Q: What surface of the target does this minibinder cover?

A: The target is a bacterial DUF86 domain-containing protein. The binder covers a mostly helical patch, where leucine, isoleucine and tyrosine lie among charged side chains, and reaches the adjoining loops. All structures and outcomes here are computed predictions, not measurements.

Q: The target sequence is: MTLPLEREAVLPRIDGIRKNIQRLQKLGELPLEDFQEGDSFDLAQHHLRLALEGVFHISSHVLSRLPGGRAVEYREIAQKLGDLGVVEKKFAEERLVPMAKLRNLLVHHYADIDPKRLYITVKEHLSDIETFLRHMKTLLEHPEKFDLEVK

The 91-residue starting binder is: QSEDEIVNEVLARGPGLWIALDNPVIDRLFDVLAEIGRGASAEAVARELARIFGDHVASLARSGLDEDDKRESRESFLRLAPIILDVARRQ

Backbone model:
Amino acid sequence: MTLPLEREAVLPRIDGIRKNIQRLQKLGELPLEDFQEGDSFDLAQHHLRLALEGVFHISSHVLSRLPGGRAVEYREIAQKLGDLGVVEKKFAEERLVPMAKLRNLLVHHYADIDPKRLYITVKEHLSDIETFLRHMKTLLEHPEKFDLEVK
Amino acid sequence: QSEDEIVNEVLARGPGLWIALDNPVIDRLFDVLAEIGRGASAEAVARELARIFGDHVASLARSGLDEDDKRESRESFLRLAPIILDVARRQ
Repeated sequence: MTLPLEREAVLPRIDGIRKNIQRLQKLGELPLEDFQEGDSFDLAQHHLRLALEGVFHISSHVLSRLPGGRAVEYREIAQKLGDLGVVEKKFAEERLVPMAKLRNLLVHHYADIDPKRLYITVKEHLSDIETFLRHMKTLLEHPEKFDLEVK
Repeated sequence: QSEDEIVNEVLARGPGLWIALDNPVIDRLFDVLAEIGRGASAEAVARELARIFGDHVASLARSGLDEDDKRESRESFLRLAPIILDVARRQ
């Protein structure tokens, strides 16, 4: 018998991710020249890092409940979600793995974060995070697909 | 169209195409978008895009990326270029 998925490990993090996305959406309404300056750029990095950390913390919890799923590094977590069919393998490879790489860059601070790349991410790729959240909601609603229960 | 409007249009028409491009290519493409906003002709834009692509292909050849990633990056550029040219022609 596997351990159940815990709602309290997932739902509050989904809410937190959504709040960070809302802040990022507002920042993405700025012209690039305003986005890339001062406080706006720092806030965009901060909110994106927190949203991505939430993605991988939920993912780590999910993997811990699946056979062979345990992983520590965010890149491996992204790969295993696809390998185990929690998300489509193409989505994991093309969207989640780049998210793991981006989160690692945001943490190091001395990485050359290109303001244009961050702007593109904020304007066009927050929907990838929403897609992840939809997969997590589906998992909580239909855990039997993975022989899991939710508590 | 202002530079901001041009940037927003190109991003909206090419979602997902920028992921496969490296930072130097992204920077140069944003420079092209700025030049469109300043009145650059579609012919000048086309020449610059061709030069950027040639440099990009050469850079990919020297990179450590596997062949699938190199192909994806070249294809992403080739799909973005017509979008940028269309915007330039409408100015």

How does the mutant V7I/D27E compare with it?

A: It ranks far better and becomes the parent sequence, on which further substitutions are made. In the binder's first helix, Val7 only grazes target Tyr119, while the larger Ile7 packs against target Leu32. In its second helix, Glu27 keeps Asp27's salt bridge to target Lys116 and adds packing against that residue and Asp114, despite the latter's like charge. Extra reach may help at either position, but the two effects can't be separated.

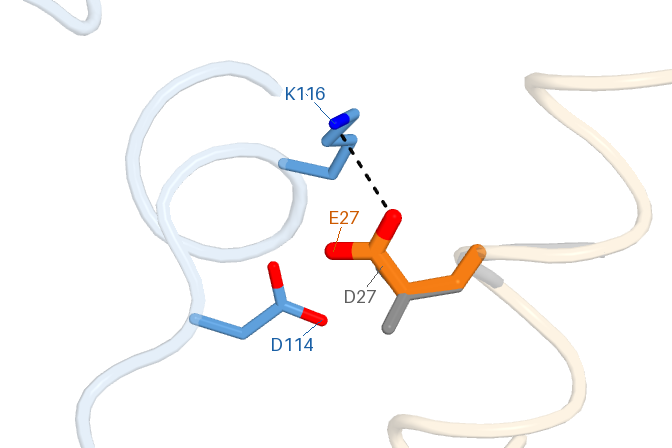
D27E beside target Asp114 and Lys116, with the old side chain gray, the new one orange and target residues blue. Throughout, dashed lines are the polar contacts of just the one model drawn; the text follows the consensus of the predictions, so the two can differ.

Q: What about N8M/F30M?

A: That is a large predicted loss. In the parent sequence, Asn8 of the first helix hydrogen-bonds to target Lys123, and Phe30 of the second rests against target Leu32, Lys116 and Ile120. Methionine offers neither an amide nor a flat ring. The mutant has no reliable placement on the target, so its new contacts are unknown.

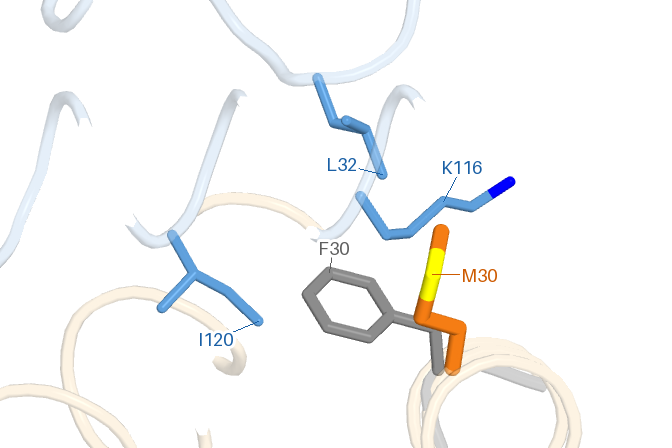
F30M overlaid on the parent's pose, with target Leu32, Lys116 and Ile120.

Q: And N8L alone?

A: It ranks far worse, with no dependable pose. Leucine can't make Asn8's hydrogen bond to target Lys123, though that may not be the whole explanation.

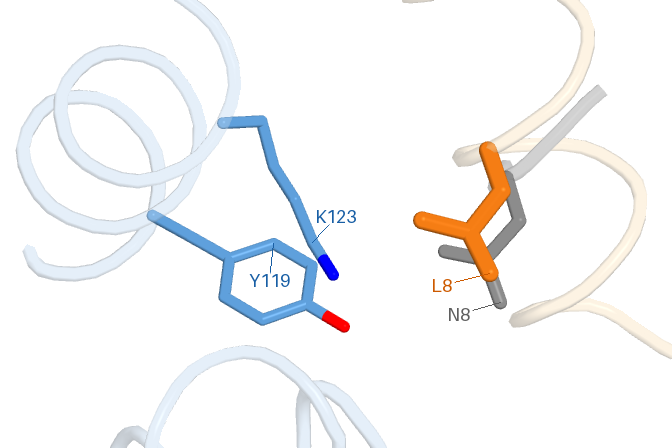
N8L beside target Tyr119 and Lys123.

Q: What does I19D do?

A: It gives a predicted gain and is carried forward. Ile19, in the loop between the binder's first two helices, lies against target His125. Aspartate instead hydrogen-bonds to that histidine and forms a salt bridge with target Arg95, which apparently outweighs the like charge of nearby target Glu124. Binder Trp18 also gains a backbone hydrogen bond to target Arg117, while binder Asn8 loses its bond to Lys123 and binder Leu11 its packing against Glu124.

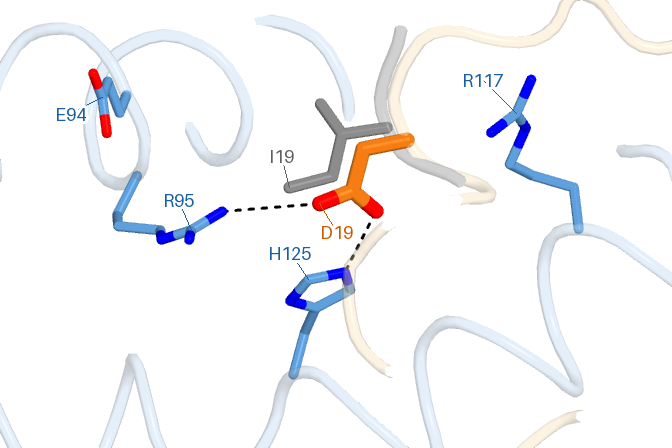
I19D among target Glu94, Arg95, Arg117 and His125.

Q: How does N8L/P15K fare?

A: It ranks far worse. Binder position 8 only brushes target Tyr119 and Lys123, before and after. In the loop, Lys15 packs against target Glu124, which Pro15 hardly reaches. These contacts don't explain the loss, although N8L also fares badly alone.

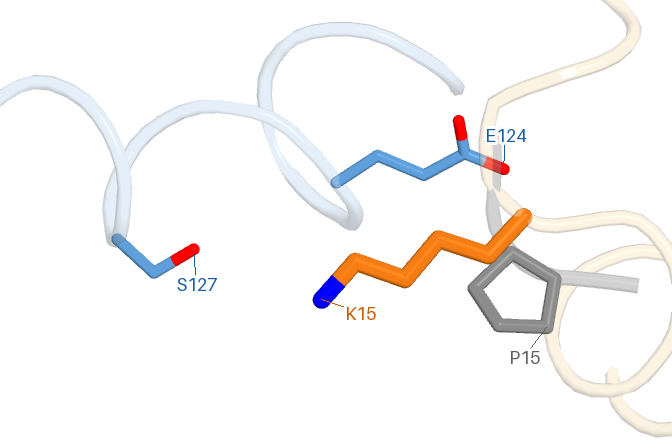
P15K near target Glu124 and Ser127.

Q: What happens with D22L/F30Q?

A: The predicted loss is large, and the mutant can't be placed with confidence. Asp22 in the binder's loop makes only glancing contact with target Arg117, whereas Phe30 covers target Leu32, Lys116 and Ile120. Polar glutamine plausibly suits that greasy patch poorly, but D22L may contribute.

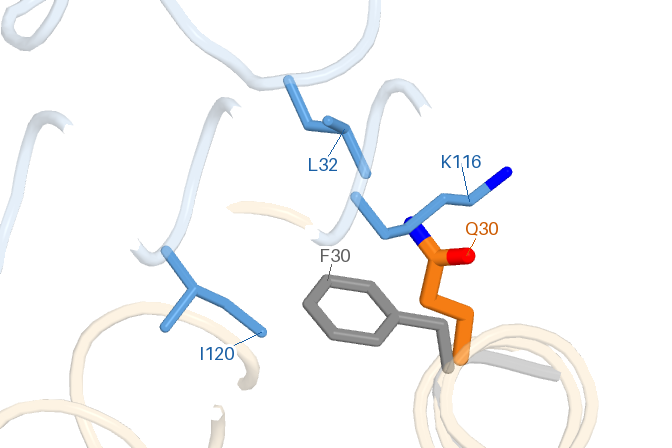
F30Q laid onto the parent's pose, with target Leu32, Lys116 and Ile120.

Q: And D4E/D19L?

A: This mutant ranks far worse. In the first helix, Glu4 keeps Asp4's contact with target Pro31 and adds hydrogen bonds to target Tyr119 and the Leu32 backbone. Leu19 merely packs against target Arg95 and His125, giving up the salt bridge and hydrogen bond. Binder Trp18 loses its backbone bond, and binder Leu11 shifts from target Tyr119 to Ile120 and Glu124. Given the I19D result, removing the aspartate is the likelier cause.

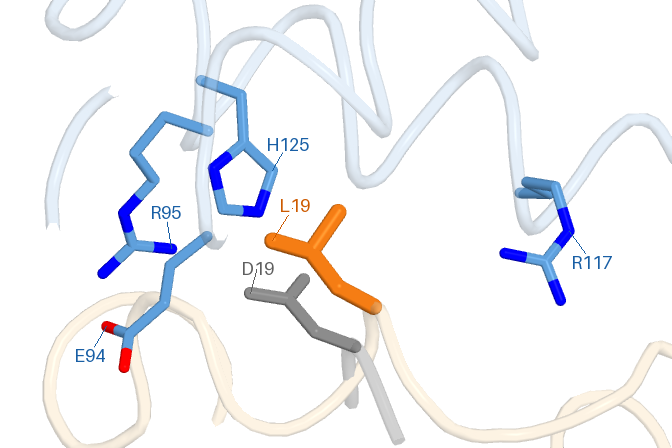
D19L among target Glu94, Arg95, Arg117 and His125.

Q: Where does L11K/D22S rank?

A: Far worse than the parent sequence, and its pose is uncertain. Leu11 in the first helix lies against target Tyr119 and Lys123, so a lysine there could bring two positive charges together. Ser22 also removes a negative charge near target Arg117. Either might matter.

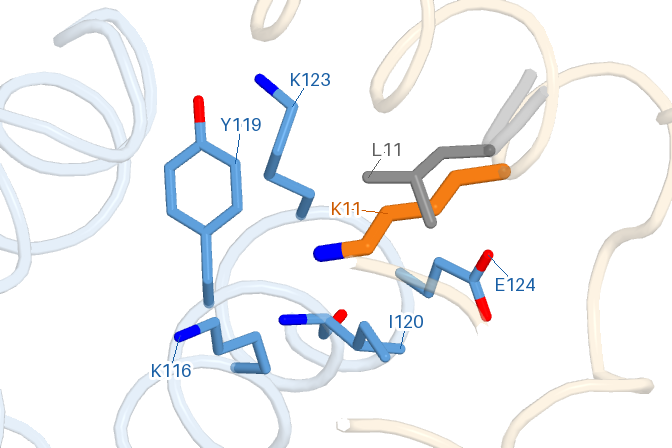
L11K overlaid on the parent's pose, near target Tyr119, Ile120, Lys123 and Glu124.

Q: What comes of D4N/L11V?

A: A predicted loss. Asn4 still touches target Pro31 and adds a hydrogen bond to target Tyr119. The shorter Val11 keeps target Lys123 but trades Tyr119 for Glu124. Elsewhere in the binder, Ile7 picks up Tyr119, Asn8 regains its bond to Lys123, and Trp18 loses its backbone bond to target Arg117. The rearrangement doesn't single out either substitution.

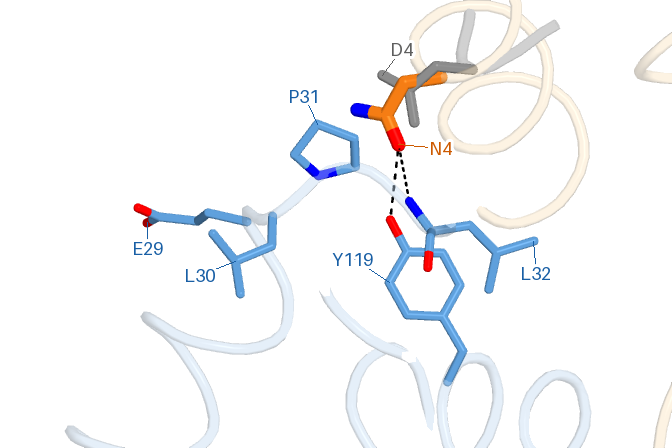
D4N beside target Pro31, Leu32 and Tyr119.

Q: How about G16R/E27N?

A: It ranks better and becomes the parent sequence. Gly16 in the loop offers just a backbone hydrogen bond to target Glu124. Arg16 keeps it and reaches further across the target, forming a salt bridge with Asp128, hydrogen-bonding to His125 and Ser127, and packing against His125 and the like-charged Arg95. Binder Asn27 exchanges the salt bridge to target Lys116 for a hydrogen bond to target Asp114, perhaps easing repulsion. Meanwhile, binder Asn8 recovers its bond to Lys123, Leu11 leaves target Tyr119, and Asp19 loses its salt bridge. Either substitution, or both, could account for the gain.

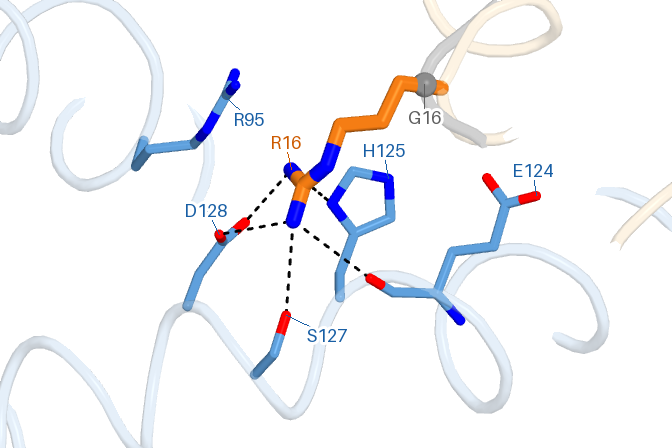
G16R among target Arg95, Glu124, His125, Ser127 and Asp128.

Q: What is the result for L11R/F30W?

A: A large predicted loss, without a trustworthy pose. Arginine puts positive charge where Leu11 meets target Lys123, and tryptophan may be too bulky for Phe30's place against target Leu32, Lys116 and Ile120.

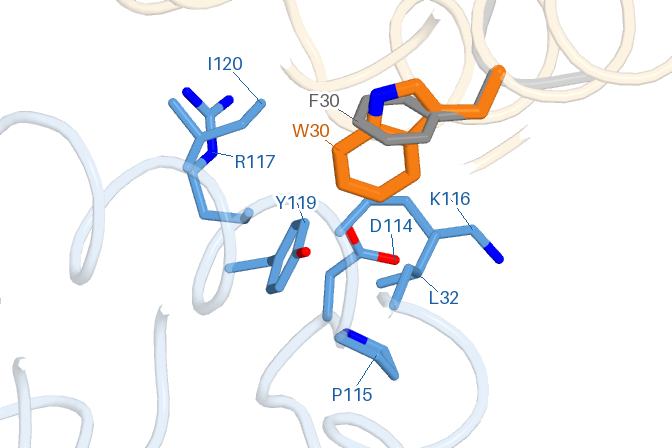
F30W laid onto the parent's pose, near target Leu32, Lys116, Tyr119 and Ile120.

Q: And L21E?

A: It ranks far worse, and no reliable complex emerges. Leu21 in the binder's loop makes a backbone hydrogen bond to target Arg117. Glutamate could in principle keep that bond, so this contact doesn't explain the result. The surroundings may tolerate a negative charge poorly.

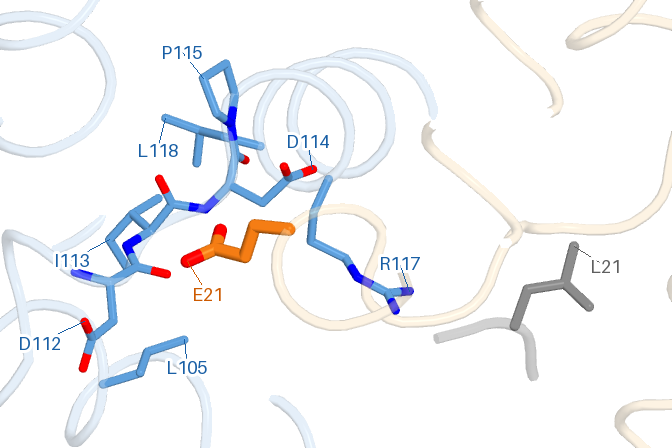
L21E overlaid on the parent's pose, near target Leu105, Asp112, Asp114, Arg117 and Leu118.

Q: What does L11K do by itself?

A: It brings a large predicted loss and leaves the pose unresolved. Lysine is therefore damaging here even without D22S. Leucine can probably lie along the hydrocarbon stem of target Lys123, while another lysine would repel its charged tip.

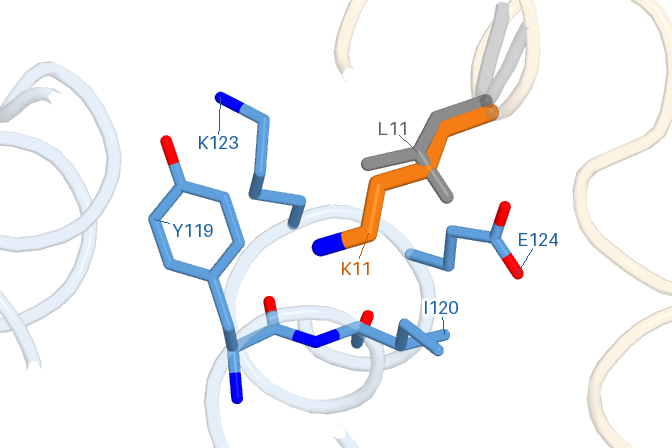
L11K laid onto the parent's pose, with target Tyr119, Ile120, Lys123 and Glu124.

Q: How does R16W compare?

A: It ranks far worse. Trp16 retains the backbone bond to target Glu124 and packs against target Arg95, His125 and Asp128. It lacks arginine's salt bridge to Asp128 and hydrogen bonds to His125 and Ser127, suggesting that bulk can't replace polar pairing here.

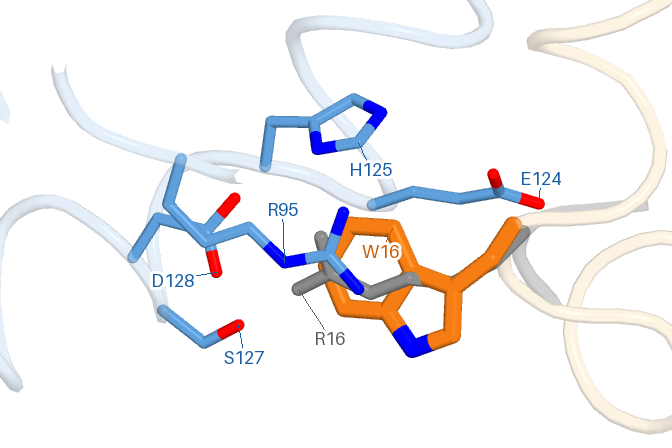
R16W among target Arg95, Glu124, His125, Ser127 and Asp128.

Q: And N23R/F30Q?

A: The prediction is a large loss, with no convincing placement. Asn23 in the second helix touches target Asp114 and hydrogen-bonds to target Arg117, which an arginine might repel. Gln30 again removes the aromatic ring, so the blame can't be divided.

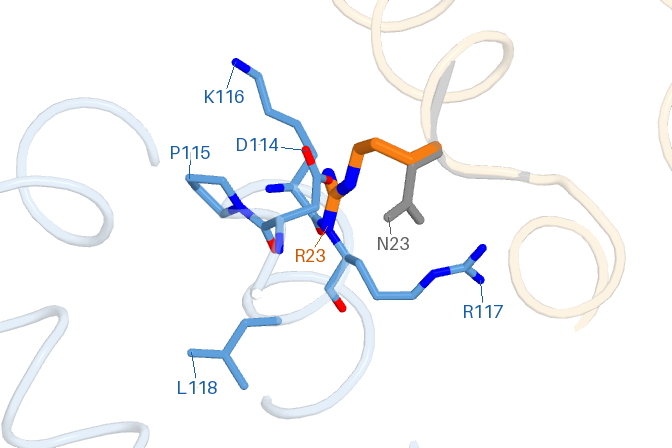
N23R overlaid on the parent's pose, near target Asp114, Lys116 and Arg117.

Q: Which design ranks best overall?

A: The one carrying V7I/G16R/I19D/D27N relative to the start. It ranks far better than the starting binder, and its predicted interface is confident.

Its sequence is: QSEDEIINEVLARGPRLWDALDNPVINRLFDVLAEIGRGASAEAVARELARIFGDHVASLARSGLDEDDKRESRESFLRLAPIILDVARRQ

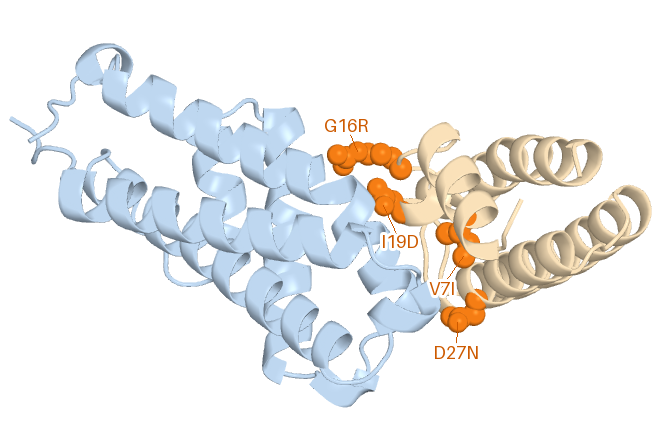
The whole final complex, with the target pale blue, the binder pale orange and side chains that differ from the start as orange spheres.

Q: What does this target want from a binder?

A: The predictions favor hydrophobic packing bordered by matched polar groups. Binder Ile7 and Phe30 cover target Leu32, binder Trp18, Ile26 and Phe30 meet target Ile120, and binder Leu11 lies against target Lys123.

In the binder's loop, they favor arginine at 16, reaching target Asp128, His125 and Ser127, and aspartate at 19, bonding to His125, with backbone bonds from positions 18 and 21 to target Arg117. Binder asparagines at 8, 23 and 27 pair with target Lys123, Arg117 and Asp114, respectively.

They disfavor leucine at 8, lysine at 11, tryptophan at 16, glutamate at 21 and, apparently, hydrophobic side chains at 19. Phe30 seems worth keeping too: every mutant replacing it ranks far worse, although each also carries another substitution.